# Minibinder edits against skeletal muscle troponin C

Target, troponin C from skeletal muscle: MTDQQAEARSYLSEEMIAEFKAAFDMFDADGGGDISVKELGTVMRMLGQTPTKEELDAIIEEVDEDGSGTIDFEEFLVMMVRQMKEDAKGKSEEELAECFRIFDRNADGYIDPEELAEIFRASGEHVTDEEIESLMKDGDKNNDGRIDFDEFLKMMEGVQ

Starting binder: DDTIKKLAEKSARIMRNKRKNGEIDEETILILSVLASWIIRSLRKDGDKELAVKLYIDFFFFKLLSR

Modelled complex:
Amino acid sequence: MTDQQAEARSYLSEEMIAEFKAAFDMFDADGGGDISVKELGTVMRMLGQTPTKEELDAIIEEVDEDGSGTIDFEEFLVMMVRQMKEDAKGKSEEELAECFRIFDRNADGYIDPEELAEIFRASGEHVTDEEIESLMKDGDKNNDGRIDFDEFLKMMEGVQ
Amino acid sequence: DDTIKKLAEKSARIMRNKRKNGEIDEETILILSVLASWIIRSLRKDGDKELAVKLYIDFFFFKLLSR
Repeated sequence: MTDQQAEARSYLSEEMIAEFKAAFDMFDADGGGDISVKELGTVMRMLGQTPTKEELDAIIEEVDEDGSGTIDFEEFLVMMVRQMKEDAKGKSEEELAECFRIFDRNADGYIDPEELAEIFRASGEHVTDEEIESLMKDGDKNNDGRIDFDEFLKMMEGVQ
Repeated sequence: DDTIKKLAEKSARIMRNKRKNGEIDEETILILSVLASWIIRSLRKDGDKELAVKLYIDFFFFKLLSR
């Protein structure tokens, strides 16, 4: 196990590692312990993606850094954790403030249920009041039915 | 019931449709990133770790395809 692999494992709980392994095993169609990069298109279609040939070739070039033609689980986990760290590092308070302002259409300093629902509706998805309430309750620590910027920041900081 | 699971499916569909239709910009990626993180957090707290990982992997490929 390399230092990178050990670091990736330390970043995640054991439960999360087990779930990543279960997903990886679903992608490992022949049970060889590796995903062939030529099978990557099948993996992505299992996830509902529809990559073009050109897109798939670009992804293969990026994920197959050593040219081996395969991705084992430890390499997969390093990629996932690298992206998680990049996501956390790349979301500055300024970027989160911009996102918060987009959600907070009436600029009252809160995200309310209707504003959250509009993110889905503006993208063509119907959502129920029950669905929105469930998501709001998870982020609404003081139970006032809305999320202020401090709650929003804390929620985004606690990825793991 | 399955409310958060339904939201996860809808967010994954939004990501796929935005990609398919070429409707990707930095603002859209930021909004969907925040939304996915929020839903993943909620799934983990509900004990739905399998679906949380699947949504994260789906989001990972969405970002990779959008670069």

All structures, and every verdict on whether an edit helped binding, came from computation rather than measurement.

## Step 1: Arg19Lys, Ser42Tyr, Phe60Val, Phe61Trp

In the binder, Arg19 formed a salt bridge with target Glu55, and Ser42 lay against target Asp138. Phe60 rested on the target's Met80 and Gln83, and Phe61 on its Leu40, Met44 and Leu47. The variant ranked far worse than the start, and no reliable bound structure emerged. Shrinking one aromatic residue while enlarging its neighbor may have spoiled the fit of helix 3, though no single edit could be blamed.

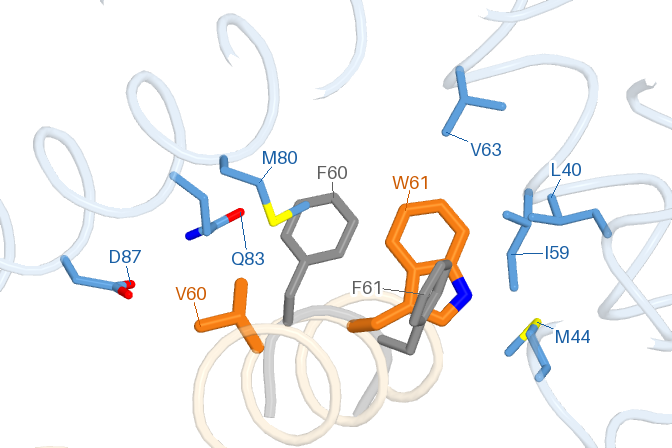
Phe61Trp and Phe60Val, overlaid on the earlier pose near target Met44, Met80 and Gln83, with old side chains gray, new ones orange and target residues blue. Throughout, dashed lines are the polar contacts of just the one model drawn; the text goes by what most predictions agree on, which may be fewer bonds.

## Step 2: Lys10Arg

Lys10, in binder helix 1, touched the target's Phe120 and Glu125, hydrogen-bonded to its His126 backbone and paired with Glu131. Arginine was predicted to diminish binding. It kept those interactions and added a salt bridge to Glu125, so the contacts did not explain the decline.

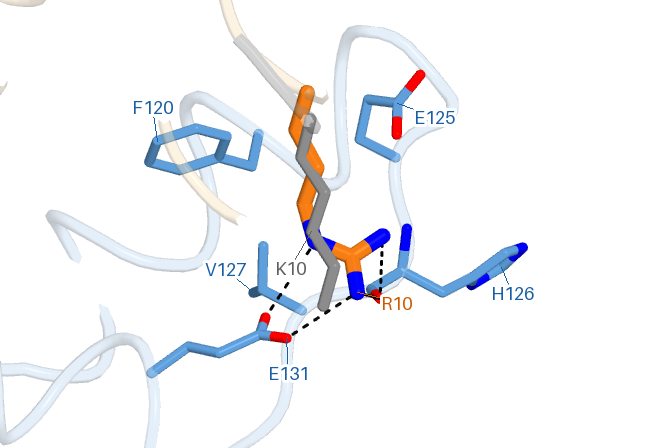
Lys10Arg beside target Phe120, Glu125, His126 and Glu131.

## Step 3: Ile4Asp, Leu7Asn, Lys49His, Glu50Arg

Ile4 and Leu7 of helix 1 both lay on target Leu135, with Leu7 also reaching Phe120, Val127 and Glu131. In helix 3, Lys49 met target Glu15 and Glu19, while Glu50 grazed Glu19. The modelled interaction became much weaker. Asp4 left Leu135, and Asn7 lost Phe120 and Val127 while bonding to the Glu131 backbone. His49 made only faint contact, and Arg50 settled against Glu19. Placing polar groups on a hydrophobic patch was the likeliest cost.

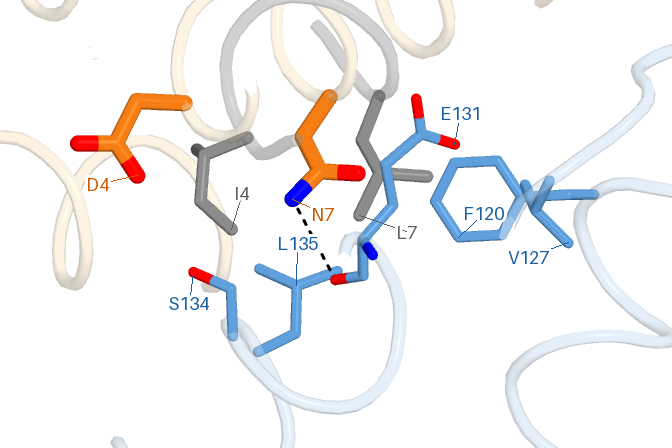
Leu7Asn and Ile4Asp near target Phe120, Val127 and Leu135.

## Step 4: Leu7Ile, Arg16Tyr, Ile39Tyr, Phe60Ser

Binder Leu7 and Ile39 shared target Leu135, Arg16 touched target Gly48, and Phe60 covered target Met80 and Gln83. This combination ranked far lower, and its placement on the target was uncertain. Serine would leave the methionine uncovered and tyrosine could crowd Leu135, but neither idea could be checked.

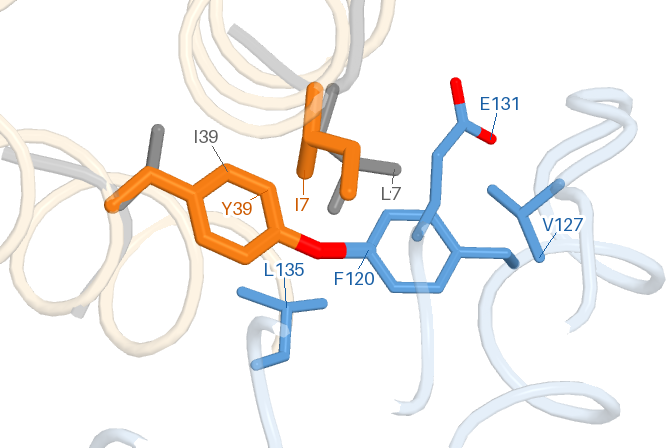
Leu7Ile and Ile39Tyr with target Phe120, Val127 and Leu135.

## Step 5: Arg67Lys

The binder's last residue, Arg67, made a salt bridge with target Glu62. The ranking hardly moved, and the edit was not kept. Lysine formed the same bridge, suggesting that either positive side chain served at this flexible end.

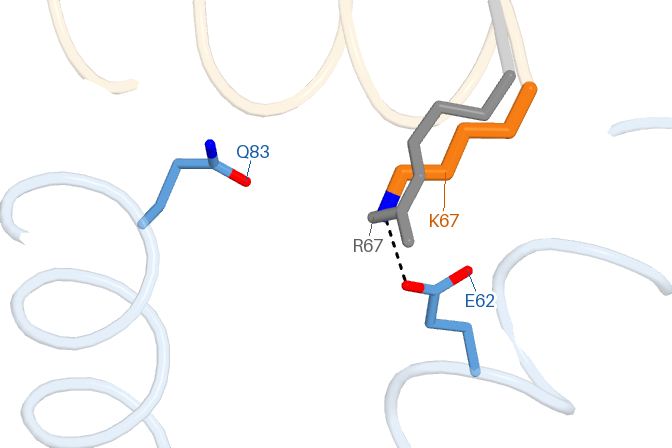
Arg67Lys near target Glu62 and Gln83.

## Step 6: Ser42Tyr

Ser42, in helix 2, sat against target Asp138. Made alone, the change to tyrosine was computed to be unfavorable. Tyr42 still touched Asp138, but binder Ile4 lost its contacts with target Ser134 and Leu135. The larger side chain may have pushed the start of helix 1 aside. The decline was smaller than in step 1, so this edit probably explained only part of that result.

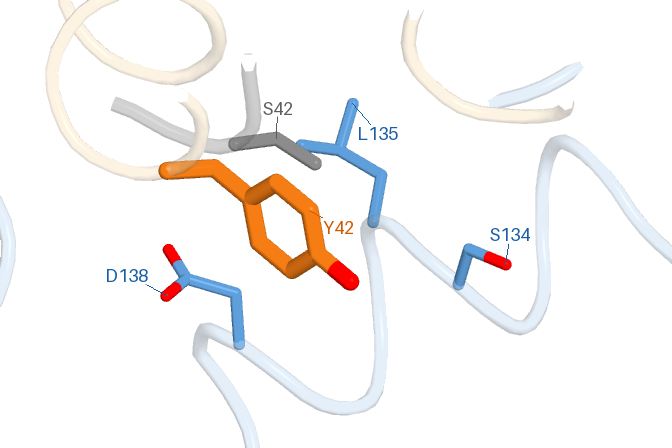
Ser42Tyr next to target Ser134, Leu135 and Asp138.

## Step 7: Thr3Asn, Arg16Asp, Asn17Arg, Lys20Arg

All four edits fell in helix 1. Thr3 touched target Glu130 and Glu131 and hydrogen-bonded to Ser134, Arg16 lay on target Gly48, and Asn17 and Lys20 had no lasting partner. The set was predicted to boost binding and became the running best.

Asn3 preserved the threonine's contacts. Asp16 met target Gln49 and hydrogen-bonded to both the backbone and side chain of Thr50, which Arg20 also bonded to. Arg17 reached the target's Ser123 backbone and paired with Glu125. The gain plausibly came from engaging two target loops with new polar bonds, although no edit was tested alone.

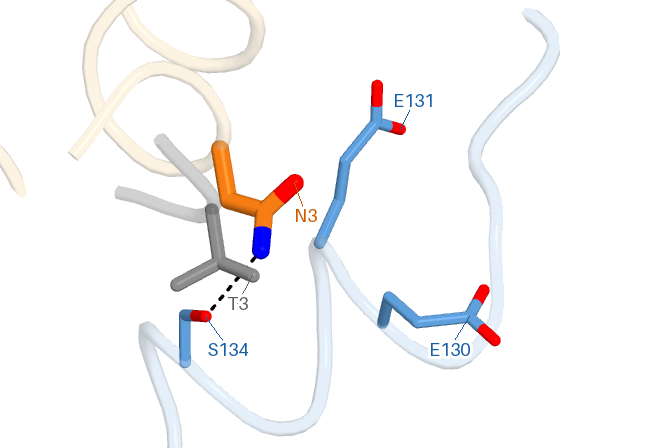
Thr3Asn with target Glu130, Glu131 and Ser134.

## Step 8: Lys54Arg

Lys54 of helix 3 lay along target Met26 and Leu47. Arginine ranked level with the running best and was not adopted. It only skimmed Met26, Met46 and Leu47, a nonpolar surface that offered its charged tip no obvious partner.

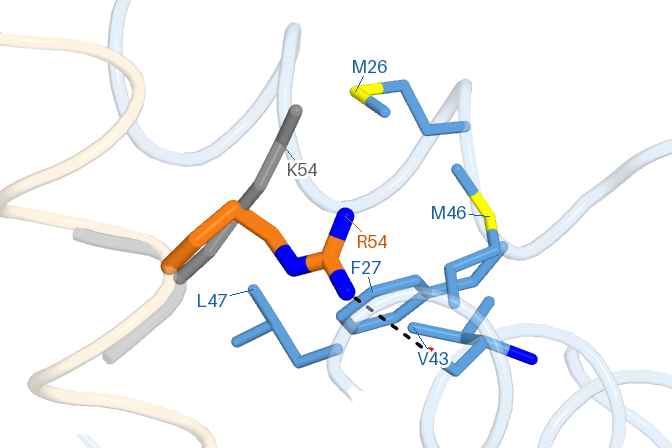
Lys54Arg near target Met26, Met46 and Leu47.

## Step 9: Asp1His, Leu7Ile, Leu35Phe, Arg44Tyr

Binder Asp1 had no stable contact. Leu7 touched target Phe120, Glu131 and Leu135, Leu35 also touched Phe120, and Arg44 paired with target Glu19. Predicted binding fell sharply. His1 stayed free, Ile7 lost Leu135, and Tyr44 traded the salt bridge for contact with Met16. Phe35 spread onto Leu116 and Ile119, while binder Trp38 lost target Phe103. Disturbed hydrophobic packing and the missing charge pair could both have contributed.

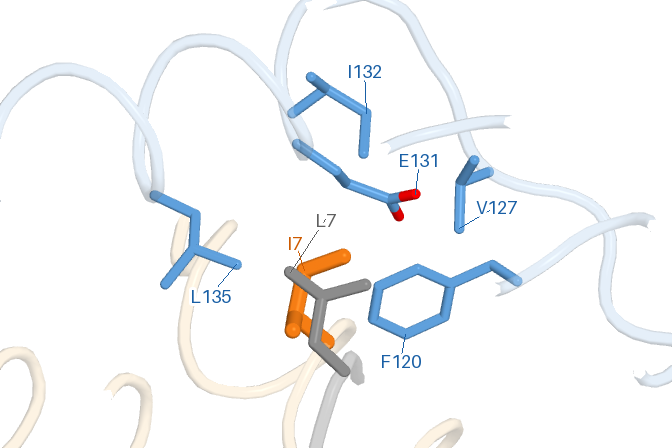
Leu7Ile among target Phe120, Glu131 and Leu135.

## Step 10: Lys45Leu, Tyr56Ala, Phe60Leu, Leu65Phe

Binder Lys45 paired with target Asp138. In helix 3, Tyr56 covered target Met80 and Met84 and hydrogen-bonded to Asp87 and the Met84 backbone. Phe60 met target Met79, Met80 and Gln83, and Leu65 met Glu55 and Ile59. The design ranked worse. Leu45 scarcely reached Asp138, and the other three new residues held no consistent contact. Removing both rings from the methionine-rich surface was a probable cause, alongside the lost salt bridge.

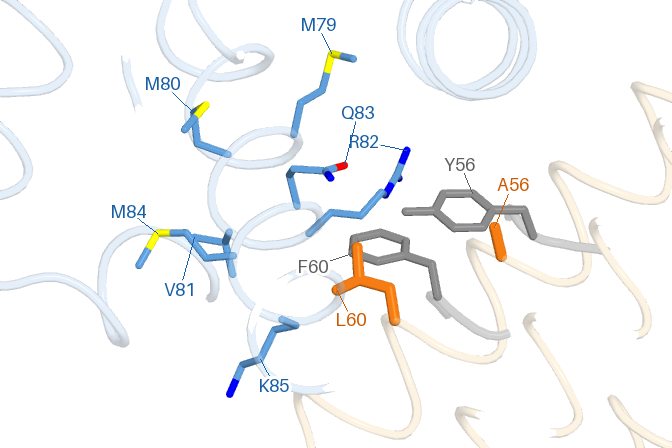
Phe60Leu and Tyr56Ala facing target Met79, Met80, Gln83 and Met84.

## Step 11: Asn3Lys, Arg19Leu, Val34Ile, Ser42Arg

Binder Asn3 hydrogen-bonded to target Ser134, and Arg19 engaged target Gln49 and Glu55. Val34 sat among the target's Cys99, Phe152 and Met156, and Ser42 lay on its Asp138. The modelled interaction got weaker. Lys3 lost the hydrogen bond and Leu19 disengaged, whereas Ile34 added Lys91 and Phe103 and Arg42 bonded to Ser134. The polar losses may have outweighed those gains, or the larger residues may have fitted poorly.

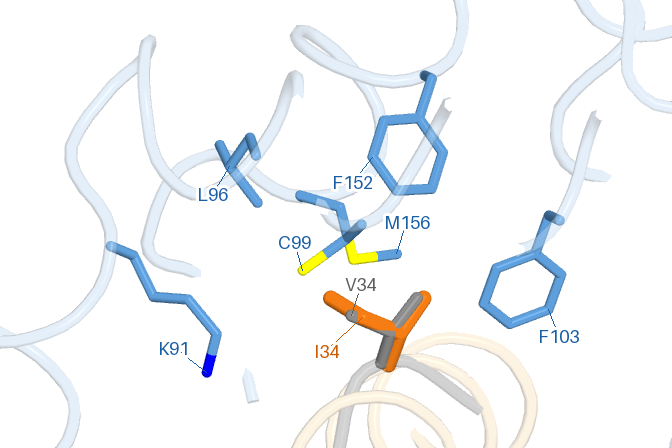
Val34Ile among target Cys99, Phe103, Phe152 and Met156.

## Step 12: Asp58Thr

Asp58, in helix 3, touched target Leu47 and hydrogen-bonded to Gln49. Threonine ranked higher and was carried forward in the new running best. It stayed against Gln49 without the hydrogen bond, while the binder's Ala12 backbone gained a bond to Gln49 and Phe61 shifted from target Leu40 to Leu47. Removing a carboxylate from the edge of a hydrophobic patch likely lowered the cost of shedding water there.

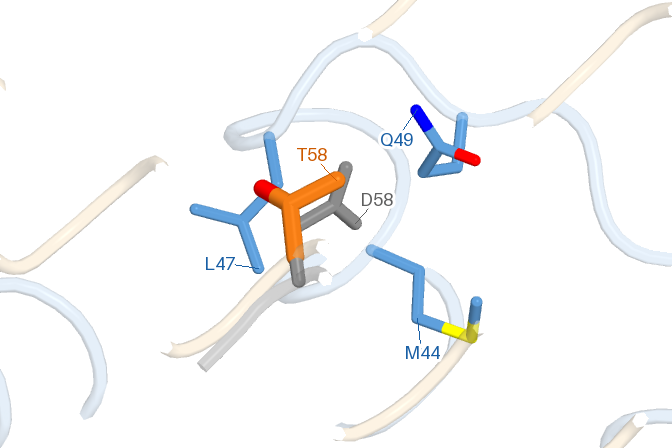
Asp58Thr beside target Met44, Leu47 and Gln49.

## Step 13: Ile14Ala, Leu30Lys, Lys49Tyr, Phe61Trp

Binder Ile14 lay on target Phe120, Ser123 and Glu125, and Leu30 on Glu98 and Cys99. Lys49 paired with target Glu15, while Phe61 met Met44, Leu47 and Ile59. Together the edits were computed to be unfavorable. Ala14 no longer reached Phe120 and Tyr49 lost the salt bridge, though Lys30 made one with Glu98. Trp61 exchanged Leu47 for Leu40. Thinner coverage of Phe120 was one plausible reason, as was an awkward fit for tryptophan.

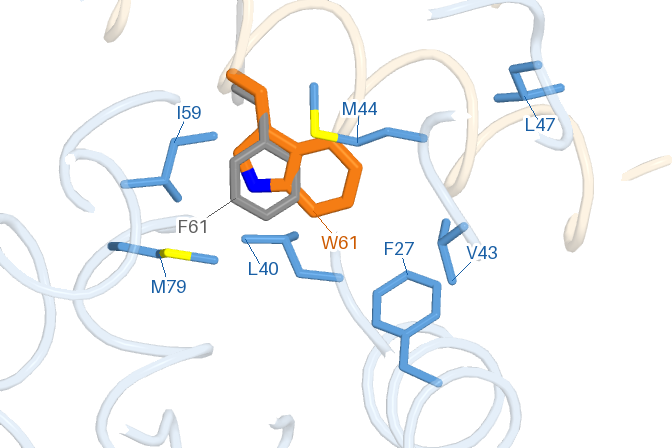
Phe61Trp among target Leu40, Met44, Leu47 and Ile59.

## Step 14: Leu35Lys, Ser37Ile, Trp38Tyr, Phe59Gln

In helix 2, Leu35 touched target Phe120, and Ser37 met Met156 and hydrogen-bonded to Lys91. Trp38 filled a target pocket lined by Phe103, Leu116, Leu135, Met136, Ile147 and Met155, and bonded to the Leu135 backbone. Binder Phe59 just brushed target Asp87. The variant ranked far below the running best, without a dependable model of the complex. A smaller ring in that pocket and a charge beside Phe120 were the main suspects.

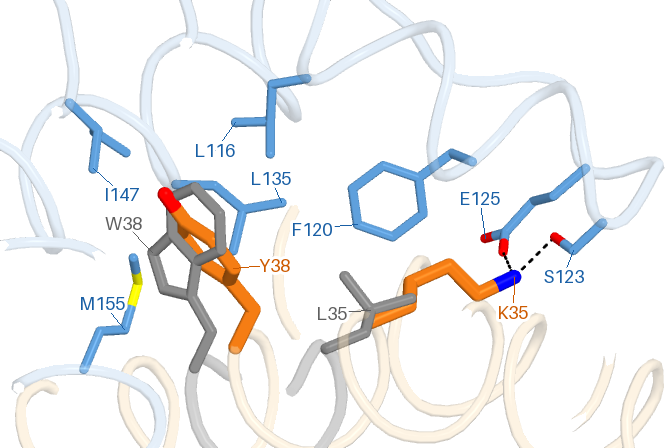
Trp38Tyr and Leu35Lys near target Leu116, Phe120, Leu135 and Met155.

## Step 15: Lys49Met

Lys49, early in helix 3, paired with target Glu15 and lay against Glu19. Predicted binding was essentially unchanged, so lysine stayed. Methionine touched Glu15, Met16 and Glu19, while binder Arg44 lost its bridge to Glu19. Added nonpolar contact may have offset the lost charge pairs.

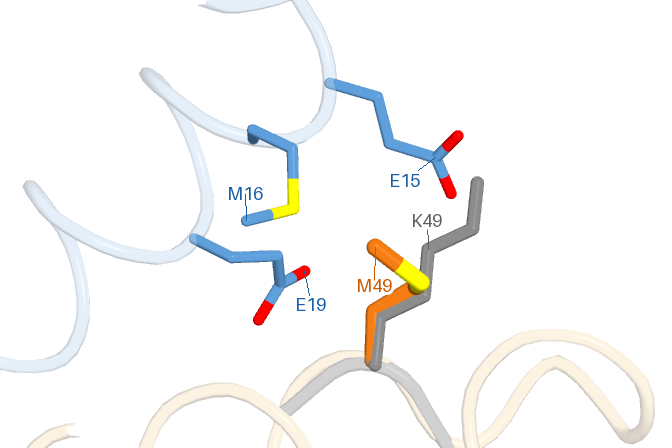
Lys49Met with target Glu15, Met16 and Glu19.

## Step 16: Glu50Leu, Lys54Ile, Ile57Phe, Lys63Asn

Along helix 3, Glu50 grazed target Met26, Lys54 touched Met26 and Leu47, and Ile57 met Phe27, Leu47 and Phe76. Lys63 paired with target Asp87. The variant ranked about the same and was set aside. Leu50 and Ile54 found nonpolar partners, Phe57 extended to target Leu40, Val43, Met79 and Met80, and Asn63 hydrogen-bonded to Gln83 in place of the salt bridge. The pocket seemed to accept more bulk, but the contacts did not reveal why no gain followed.

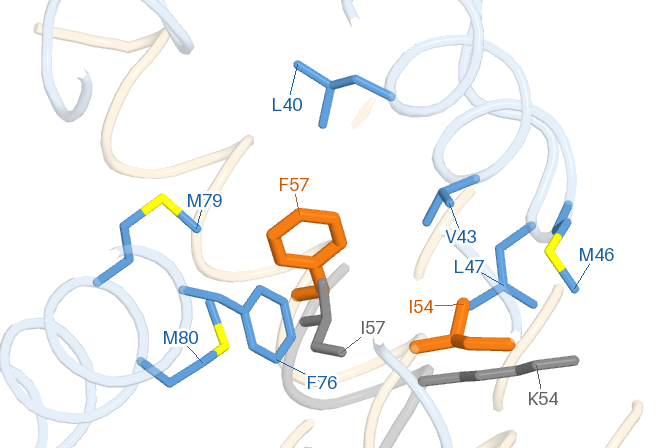
Ile57Phe and Lys54Ile near target Val43, Met46, Leu47 and Phe76.

## Step 17: Phe59Tyr

Phe59 of helix 3 made only glancing contact with target Asp87. The edit was computed to be neutral and was not retained. Tyrosine hydrogen-bonded to Asp87, but such a bond at the rim of the interface may have done little more than replace one to water.

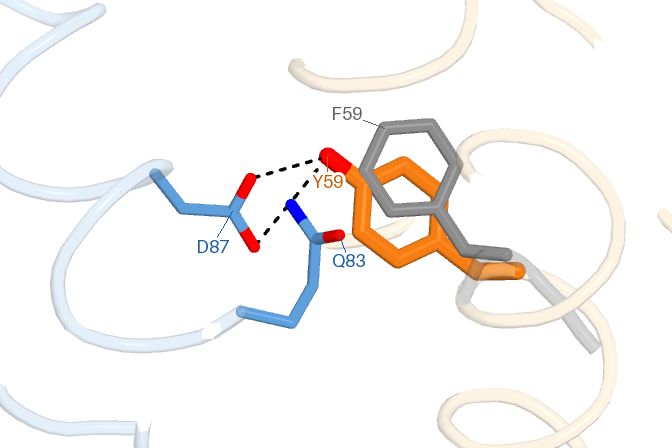
Phe59Tyr beside target Gln83 and Asp87.

## Step 18: Lys63Gln

Lys63, late in helix 3, lay against target Gln83 and formed a salt bridge with Asp87. The modelled interaction held steady, leaving the running best unchanged. Glutamine hydrogen-bonded to both residues, which apparently compensated for the missing charge.

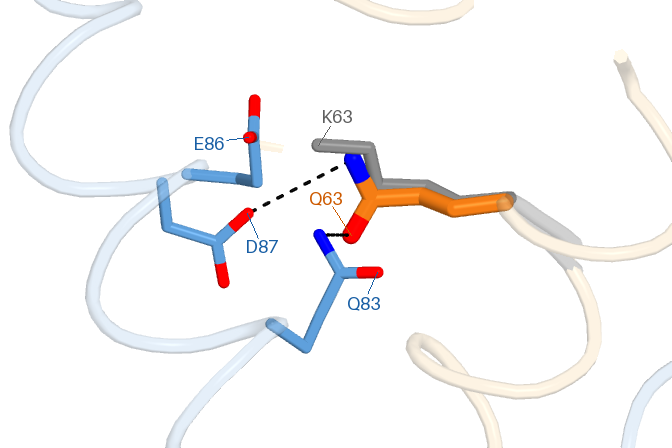
Lys63Gln near target Gln83, Glu86 and Asp87.

## The final design

The best design overall came from step 12 and carried Thr3Asn, Arg16Asp, Asn17Arg, Lys20Arg and Asp58Thr. It ranked better than the start, and its interface was modelled with confidence.

Final sequence: DDNIKKLAEKSARIMDRKRRNGEIDEETILILSVLASWIIRSLRKDGDKELAVKLYITFFFFKLLSR

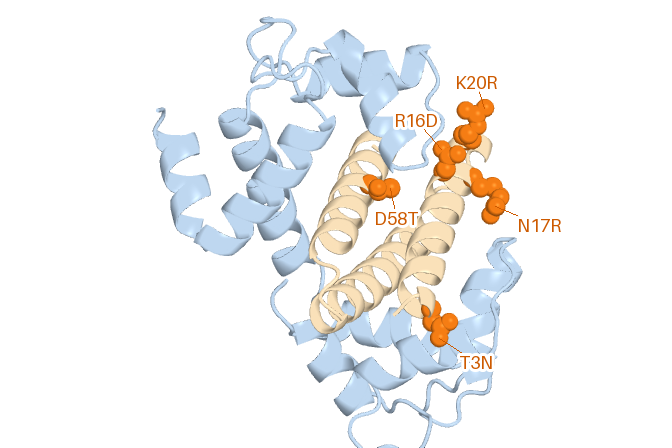
The whole final complex, with the target pale blue, the binder pale orange and the side chains that differ from the start as orange spheres.

## What the predictions favored

The predictions favored keeping two hydrophobic regions of the target covered. In its C-terminal half, binder Trp38 filled the pocket around Leu116, Met136 and Met155, while Leu7, Ile14 and Leu35 covered Phe120, and Ile4 and Ile39 met Leu135. In its N-terminal half, binder Tyr56 and Phe60 laid aromatic rings over Met80, with Ile57 and Phe61 against Leu47. Variants that shrank these residues or made them polar ranked lower, though always with other edits present.

Around those cores, the models preferred polar groups with specific partners: binder Asp16 and Arg20 at target Thr50, and Arg17 at Glu125, which were favorable as a set, with Arg19 retained at Glu55. The clearest single preference was for neutral threonine over aspartate at binder position 58. Positions 49, 54, 59, 63 and 67 tolerated the single substitutions tried, without benefit.

The predictions argued against arginine at binder position 10 and tyrosine at 42, and less directly against leaving the target's Phe120, Leu135 or methionines uncovered. Extra contacts alone were a poor guide to predicted binding.